Reading a run of binder designs against ZapA

The target is the cell division protein ZapA from Facklamia hominis, and the binder is a minibinder of 90 residues.

Target sequence: MQEQMRYKARIGGKEYTILAKQTPAHMDAVISLVNQQLDQLELLDPSLSVEDRAILMAVNALSDQIIKEKRIYQLEEALGLQSETLKQDS

Starting binder sequence: MSPEEYRRLLELLRALRRELEELAREAPDGDPERYLRRLNAIFAAGTAAYRRLIAYDLDDEEVAEAWRRFYDIYRRLVRRYEAERAAWSQ

The two are predicted to dock like this:
């Protein structure tokens, strides 16, 4: 069973407890960016519920993750970093 | 990241915070569309600078403080804009 750190986060005026593998500094940055996106969505379209804003944020975050994964793959190929670090193929 | 690029981005984030302070002295109801465009532009630039800084070092206290000050002002301006917009609909 893998233990994770319990991180308390204030998101959209509510408090959550999140099981986090990352450092508190990492989680601070993530939660700060989540709150700024919620604020922005409320400003742009005040008719959206908190639930709808969260769903839109999740879609955008996964889209961005896919884009960044593709970019990392491309960069690693360009630099020759796609090596097998655990063993050599012989 | 070079020391020069680090200093430039941190100074940019601080300068964008001061631009938000200048915007805070303006009334949104005079030209709300221009106000919102400027608020969004400053926010986008500050977020981009912050993301580059934390990709380099998540534990940098000077960066975290600069971001906190920038974001705190941004949140106040967003809440003020929303409150005034609600009054305009009367």
């Amino acid at each position: 069973m893998q233990e994770q750190m319990r991180y308390k986060a204030r998101i959209g005026g509510k408090e959550y407890t999140i099981l986090a593998k990352q450092t508190p500094a990492h989680m601070d940055a993530v939660i700060s960016l989540v709150n700024q996106q919620l604020d922005q969505l409320e400003l742009l379209d005040p008719s959206l519920s908190v639930e709808d804003r969260a769903i839109l944020m999740a879609v955008n975050a996964l889209s961005d993750q896919i884009i960044k994964e593709k970019r990392i793959y491309q960069l690693e190929e360009a630099l020759g970093l796609q090596s097998e670090t655990l063993k050599q193929d012989s | 990241m070079s020391p020069e690029e680090y200093r430039r981005l941190l100074e940019l984030l601080r300068a964008l915070r001061r631009e938000l302070e200048e915007l805070a002295r303006e009334a949104p109801d005079g030209d709300p569309e221009r106000y919102l465009r400027r608020l969004n532009a400053i926010f986008a630039a500050g977020t981009a600078a912050y993301r580059r800084l934390i990709a380099y070092d998540l534990d940098d206290e000077e960066v975290a403080e600069a971001w906190r000050r920038f974001y705190d002002i941004y949140r106040r301006l967003v809440r003020r804009y929303e409150a005034e917009r609600a009054a305009w609909s009367q």

Everything said here about structure and binding comes from computer prediction, and none of it has been measured.

Is the starting design predicted to bind the target more strongly once it carries I54F and E82D together? Ile54 lies in the binder's second helix and Glu82 in its third. The starting complex cannot be modelled with confidence, so what either residue touches is unknown. I54F adds bulk and an aromatic ring, while E82D keeps the negative charge on a shorter side chain. No, the pair is predicted to bind more weakly, and the starting design remains the working design. The new complex has no reliable model either, so the contacts cannot explain the loss or divide it between the two substitutions.

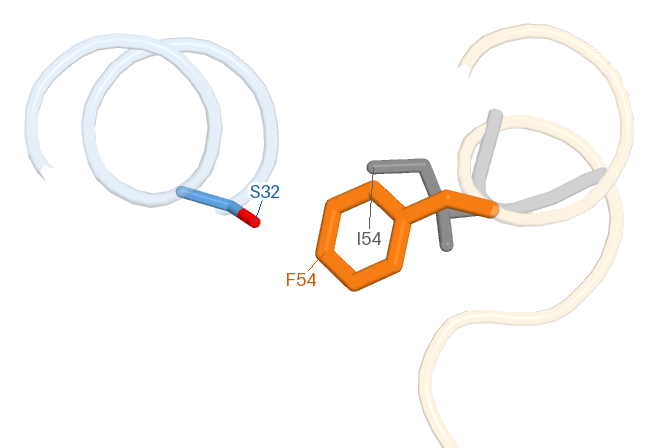
Close-up of I54F, with the old side chain in gray, the new one in orange and the target's Ser32 in blue; the old binder is laid onto the new pose. These views use one predicted model apiece and draw its polar contacts as dashes; the text goes by what most predictions agree on, which may be fewer bonds.

Tell me whether the T47I and W67L candidate gains or loses affinity for the target. Thr47 is in helix 2 and Trp67 in helix 3, and neither has contacts that can be read with confidence. T47I swaps a small polar side chain for a greasy one. W67L gives up a large aromatic ring that can also hydrogen-bond. The candidate is predicted to lose affinity, so both substitutions are dropped. Losing the Trp ring may be part of the cause, but the two changes came together and the new pose is uncertain.

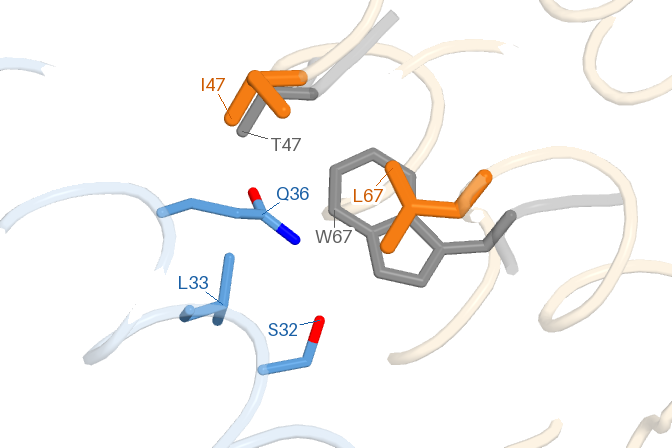
Close-up of T47I and W67L, with the target's Ser32, Leu33 and Gln36.

Characterise the effect of L36Y, again paired with W67L, on binding to the target. Leu36 is near the start of helix 2, and its partners on the target are unclear, as are those of Trp67. L36Y brings in a ring with a polar hydroxyl group where there was a purely nonpolar side chain. The predicted effect is unfavourable, and the working design stands. W67L has now appeared in two weakened candidates, each time with company. That is a reason for suspicion rather than proof, and it leaves L36Y unjudged.

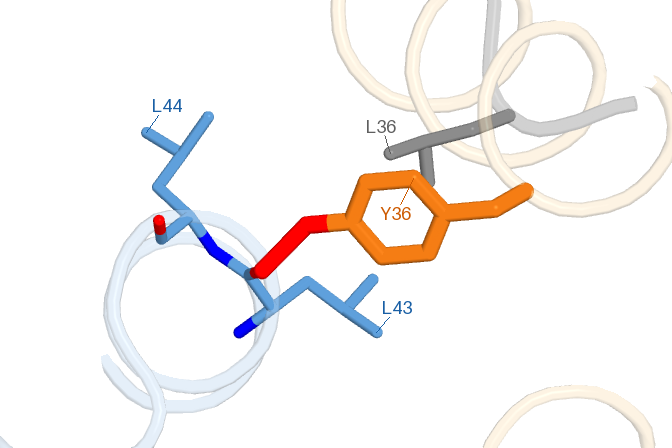
Close-up of L36Y, with the target's Leu43 and Leu44.

Is binding lost with V78M and E82Q? Both residues are in helix 3, one turn apart, with no dependable contacts to report. V78M exchanges one nonpolar side chain for a longer, more flexible one, and E82Q removes a negative charge while keeping nearly the same shape. No, binding is predicted to be preserved at about the same level. With no gain to bank, the working design is unchanged. The two effects may both be small, or they may offset each other; the uncertain model cannot say which.

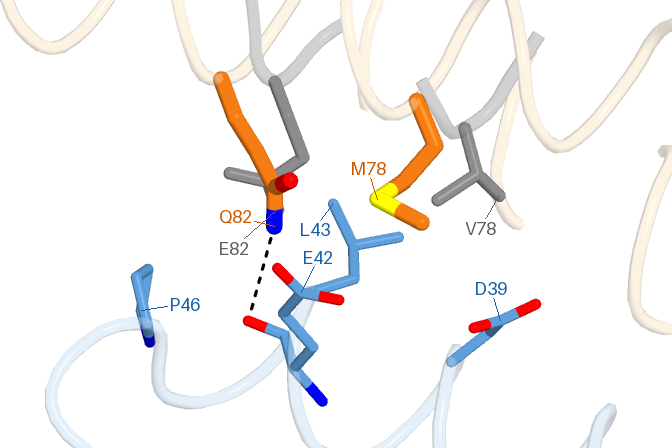
Close-up of V78M and E82Q, with the target's Asp39, Glu42, Leu43 and Pro46.

Is the I54G candidate predicted to bind the target more strongly? This substitution stands alone, in helix 2, and strips Ile54 of its whole side chain. What Ile54 touches is not known. No, the candidate is predicted to bind more weakly, and Ile54 stays. The new model is also too uncertain to show contacts. A likely reason is general: glycine offers no side chain to pack and makes a helix more flexible.

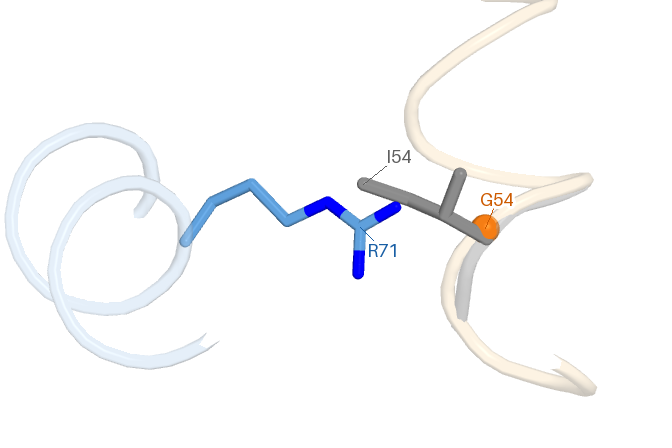
Close-up of I54G, with the old binder laid onto the new pose and the target's Arg71 drawn.

Tell me whether R51E gains or loses affinity for the target. Arg51 sits in the middle of helix 2, and its contacts are unresolved. The substitution replaces a long, positively charged side chain with a shorter, negatively charged one. Affinity is predicted to fall, and the working design keeps Arg51. Since nothing else changed, the loss belongs to this substitution. Whether the charge or the length matters more is open, because no trustworthy contacts exist on either side of the comparison.

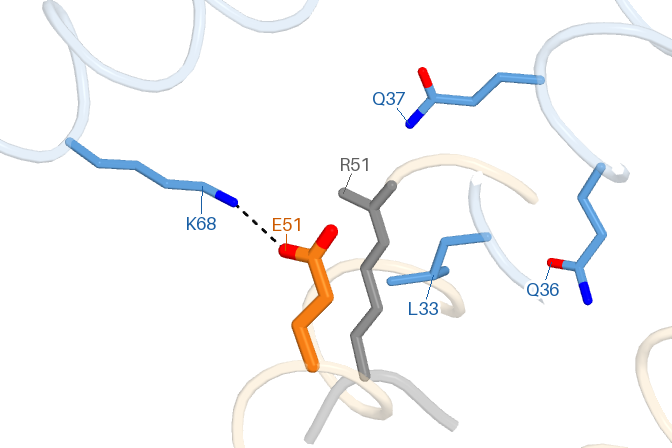
Close-up of R51E, with the target's Leu33, Gln36, Gln37 and Lys68.

Characterise the effect of N40R and L58Q on binding to the target. Asn40 is in helix 2, and Leu58 is in the loop that joins helices 2 and 3; neither has a known partner. N40R adds length and positive charge, while L58Q turns a nonpolar side chain into a polar one. The predicted effect is unfavourable, and neither substitution is kept. Polarity at position 58 could be a problem if that loop meets a nonpolar patch, but N40R could equally be responsible.

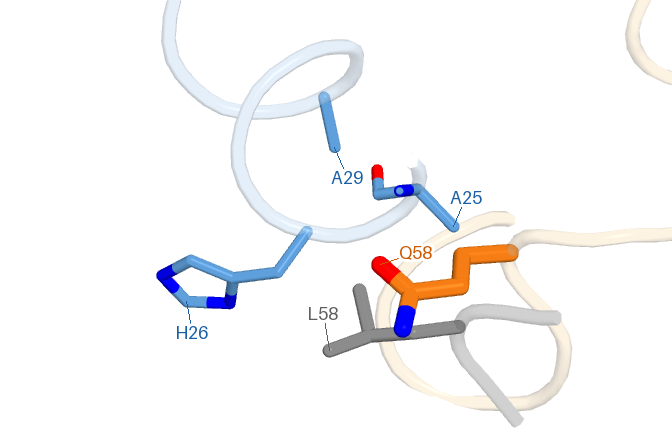
Close-up of L58Q, with the target's Ala25, His26 and Ala29.

Is binding lost with L36F? Position 36 in helix 2 is now changed on its own, from leucine to the larger, aromatic but still nonpolar phenylalanine. The contacts of Leu36 cannot be read. No, binding is predicted to hold at about the same level, and the working design keeps its leucine. One inference is that this position accepts extra size as long as the side chain stays nonpolar, though no reliable pose confirms it.

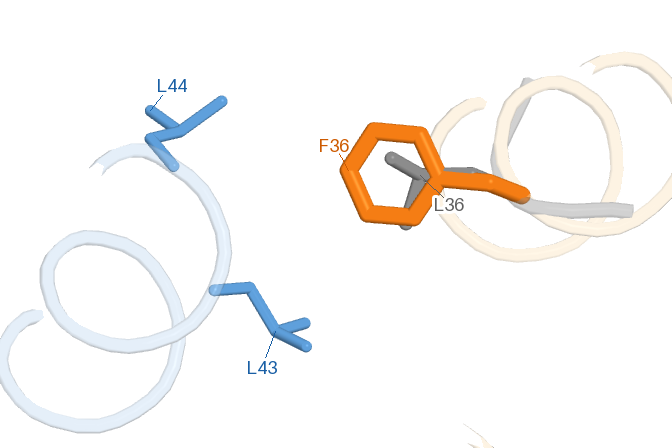
Close-up of L36F, with the target's Leu43 and Leu44.

Is the candidate with F43D, Y50T and Y74T predicted to bind the target more strongly? Phe43 and Tyr50 are in helix 2 and Tyr74 is in helix 3, all without resolved contacts. Three aromatic rings go at once, replaced by one acid and two small polar side chains. No, it is predicted to bind more weakly, and all three aromatics stay. Losing so much nonpolar surface is a plausible cause, but nothing here shows which ring matters most.

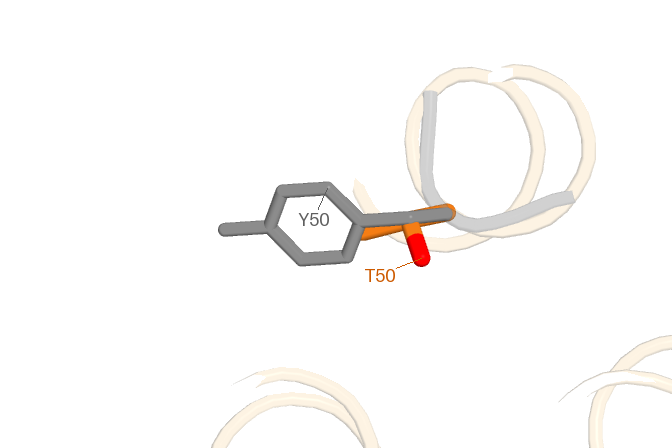
Close-up of Y50T, with the old binder laid onto the new pose and no target residue close enough to be drawn.

Tell me whether N40M, L58H and R75S together gain or lose affinity for the target. Asn40 is in helix 2, Leu58 in the loop and Arg75 in helix 3, and their contacts are unknown. N40M trades a polar side chain for a nonpolar one, L58H does roughly the reverse, and R75S removes a positive charge. The candidate is predicted to lose affinity, so the working design is unchanged. Polar side chains at position 58 have now appeared in two weakened candidates, but always alongside a change at position 40.

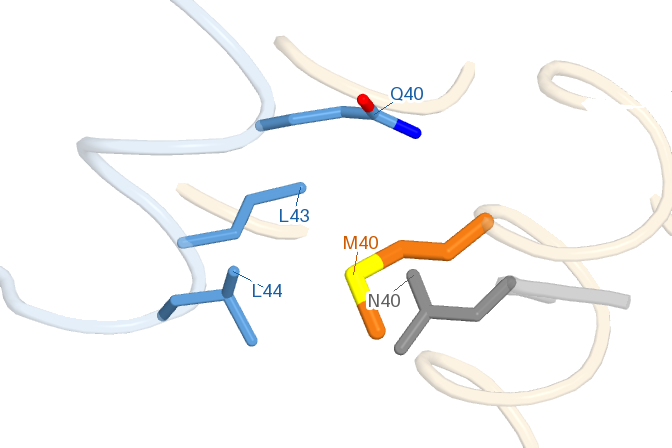
Close-up of N40M, with the target's Gln40, Leu43 and Leu44.

Characterise the effect of L58I and A87R on binding to the target. Leu58, in the loop, and Ala87, near the end of helix 3, start with no readable contacts. L58I keeps the side chain nonpolar and merely changes its shape, while A87R adds a long positive one. The predicted effect is favourable: binding improves, and both substitutions enter the working design. The complex can now be modelled with confidence, and in it Ile58 packs against the target's His26. Arg87 holds no steady contact with the target. The nonpolar contact at 58 may help, though A87R cannot be excluded as a contributor.

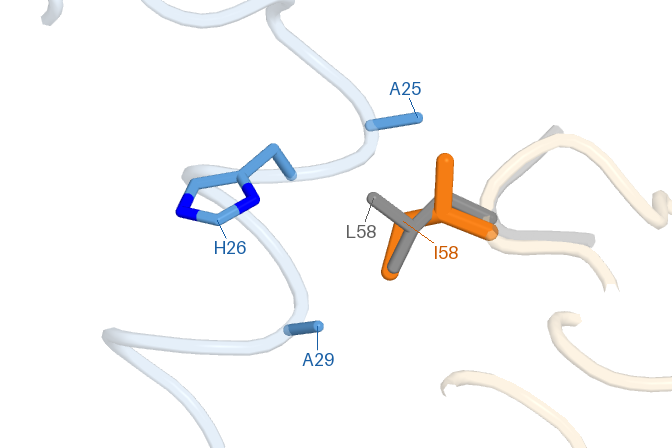
Close-up of L58I, with the target's Ala25, His26 and Ala29.

Is binding lost with F43L and D72A? In the working design, the binder's Phe43 packs against the target's Gln36 and Gln40, while Asp72, in helix 3, has no steady contact with the target. No, binding is predicted to be gained, and by a large margin, so both substitutions are carried forward. The binder's new Leu43 packs on the same two glutamines, and Ala72 still touches nothing steadily. The list of contacts therefore does not explain the size of the gain. Leucine may simply fit better than the bulkier ring, but D72A also removes a charge, and the two were not tested apart.

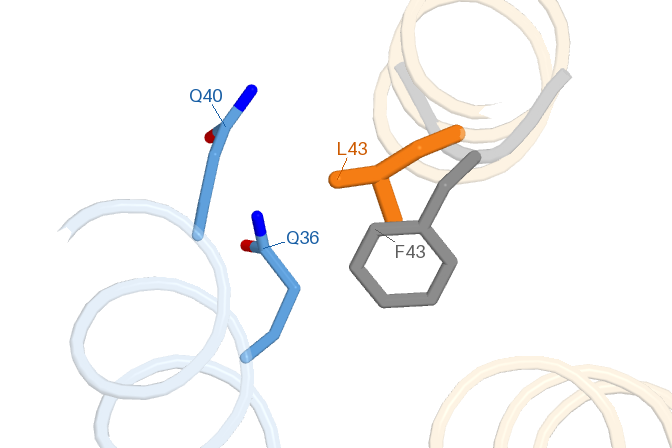
Close-up of F43L, with the target's Gln36 and Gln40.

Is the V78A candidate predicted to bind the target more strongly? The binder's Val78, in helix 3, packs on the target's Leu43. Alanine is nonpolar too, but smaller. Yes, it is predicted to bind more strongly, and Ala78 joins the working design. It still packs on the target's Leu43, and the binder's neighbouring Glu82 now packs there as well. The smaller side chain probably leaves room for a closer fit, and since this substitution was made alone, the gain is its own.

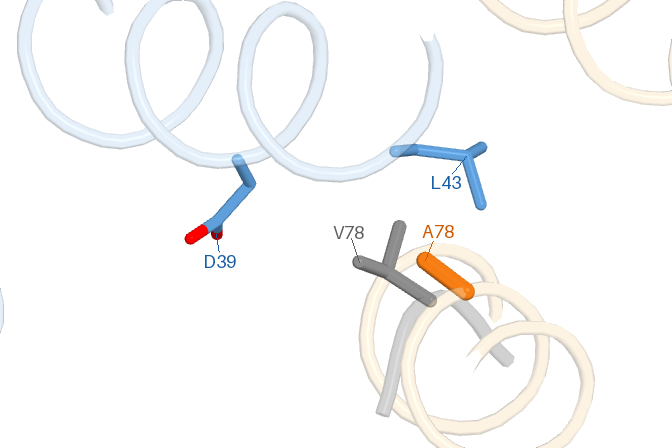
Close-up of V78A, with the target's Asp39 and Leu43.

Tell me whether N40H, T47F and R79Y together gain or lose affinity for the target. The binder's Asn40 hydrogen-bonds to the target's Gln40. Thr47 makes only light contact with the target's Leu33 and Gln36, and Arg79, in helix 3, only grazes its Asp39 and Glu42. The candidate is predicted to lose a great deal of affinity, and none of the three is kept. Confidence in the modelled pose disappears too, so the new side chains cannot be placed. R79Y does take a positive charge away from two target acids, but the blame cannot be divided.

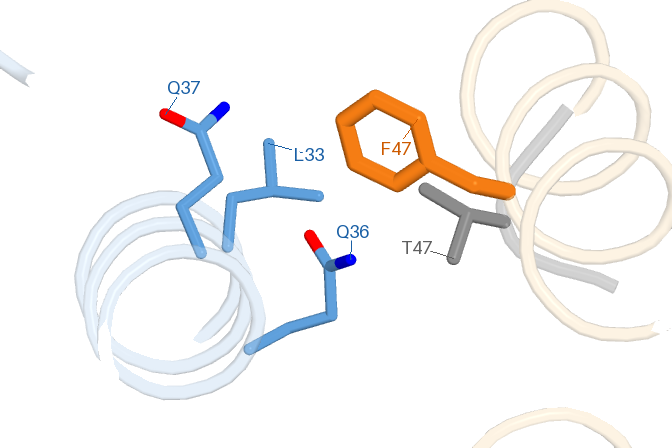
Close-up of T47F, with the target's Leu33, Gln36 and Gln37.

Characterise the effect of A78E on binding to the target. Ala78 packs on the target's Leu43, and this single substitution puts a longer, negatively charged side chain in its place. The predicted effect is unfavourable, and the working design keeps Ala78. Glu78 still packs on the target's Leu43 but lies close to its Glu42, and the binder's Leu36 loses its packing on the target's Leu44. Repulsion between two negative charges is the likely reason.

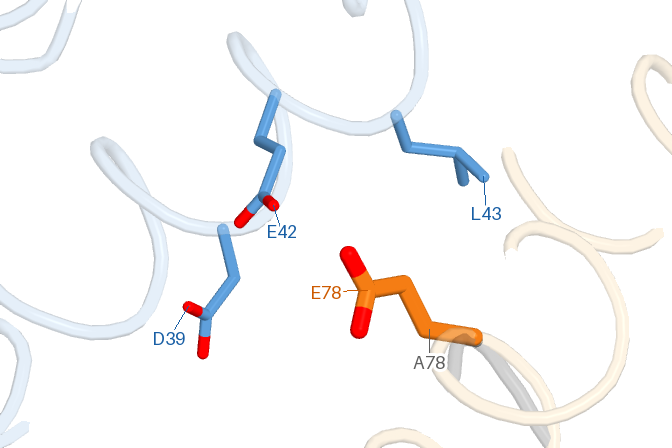
Close-up of A78E, with the target's Asp39, Glu42 and Leu43.

Is binding lost with L43K and R85K? The binder's Leu43 packs on the target's Gln36 and Gln40. Its Arg85, in helix 3, hydrogen-bonds to the backbone of the target's Leu43 and packs on Pro46. Yes, binding is predicted to decline sharply, and both substitutions are rejected. Lys43 keeps the packing and even hydrogen-bonds to both glutamines, but Lys85 has no steady contact with the target. Elsewhere the binder's Thr47, Trp67 and Tyr74 pick up contacts with the target's Gln36 or Leu33, while Leu36 loses Leu44 and Asn40 loses its bond to Gln40. Losing Arg85's contacts may weigh heavily, but the charge brought in at 43 could matter as well.

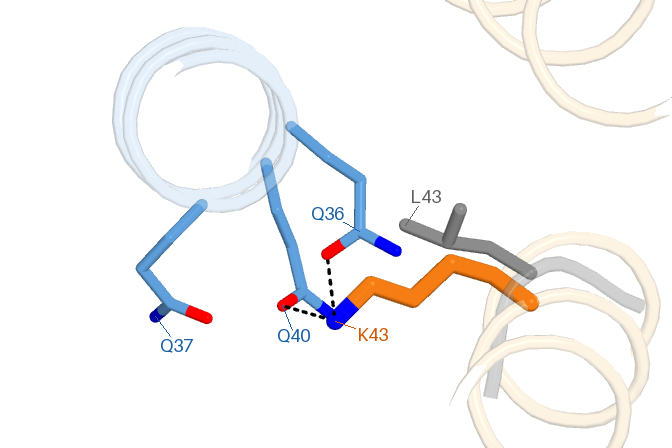
Close-up of L43K, with the target's Gln36, Gln37 and Gln40.

Is the candidate with A44S, D59E and E82K predicted to bind the target more strongly? Ala44, in helix 2, has no steady contact with the target. Asp59, in the loop, only brushes its Ala25. Glu82 packs on the target's Glu42 and Leu43 but sets its negative charge near that of Glu42. Yes, it is predicted to bind more strongly, and all three substitutions are adopted. Lys82 keeps the packing and forms a salt bridge with the target's Glu42, Glu59 hydrogen-bonds to its Thr23, and Ser44 lightly touches its Gln40. The binder's Asn40 and Thr47 also gain packing on Leu44 and Gln36. Turning a repulsion into an attraction at 82 is the most natural explanation, though the three were not separated.

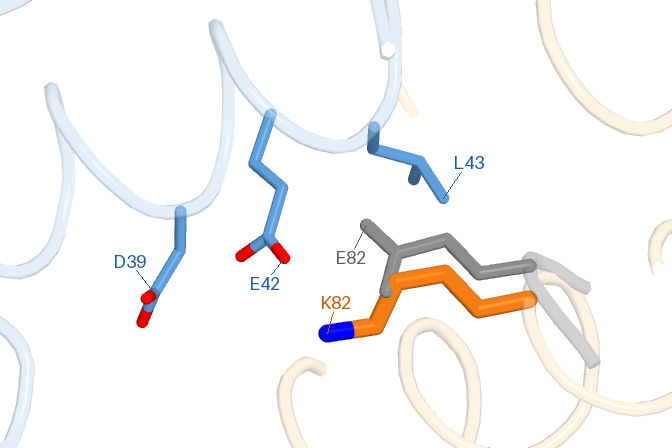
Close-up of E82K, with the target's Asp39, Glu42 and Leu43.

This last candidate is the best of all, with predicted binding far stronger than that of the starting design. It carries F43L, A44S, L58I, D59E, D72A, V78A, E82K and A87R.

Final binder sequence: MSPEEYRRLLELLRALRRELEELAREAPDGDPERYLRRLNAILSAGTAAYRRLIAYDIEDEEVAEAWRRFYAIYRRLARRYKAERARWSQ

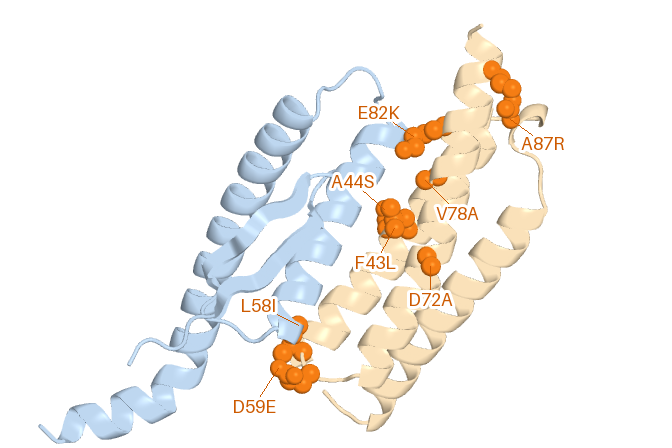
The whole final complex, with the target in pale blue, the binder in pale orange and the side chains that differ from the start shown as orange spheres.

What, then, does this target want from a binder? The predictions favor nonpolar side chains of the right size along helix 2 and the loop. Leucine at 36 packs on the target's Leu43 and Leu44, and phenylalanine does about as well there. Leucine at 43 suits Gln36 and Gln40, while aspartate and lysine at 43 both appeared in weakened candidates. Isoleucine at 58 meets His26, where glutamine and histidine came with losses. At 78, small alanine is the best choice tried.

Charge matters most clearly near the target's Glu42. Lysine at 82 pairs with it, and a new negative charge at 78 is best avoided. Arginine at 85 looks worth keeping for its reach to Leu43 and Pro46, as does arginine at 51, which packs on Leu33 and should not become glutamate.

The aromatics of the binder also earn their places in the final model. Trp67 hydrogen-bonds to Ser32 and packs on Gln36, Tyr71 packs on Gln36 and hydrogen-bonds to Asp39, and Tyr50 and Tyr81 pack on Leu33 and Leu43. Replacing Trp67 or Tyr50 came only with weaker predictions, though always in combination. The same caution covers Asn40 and Thr47, which are best left alone until each is tested singly. Ile54 has no listed contact with the target, yet glycine there is predicted to hurt, a reminder that a binder must also hold its own shape.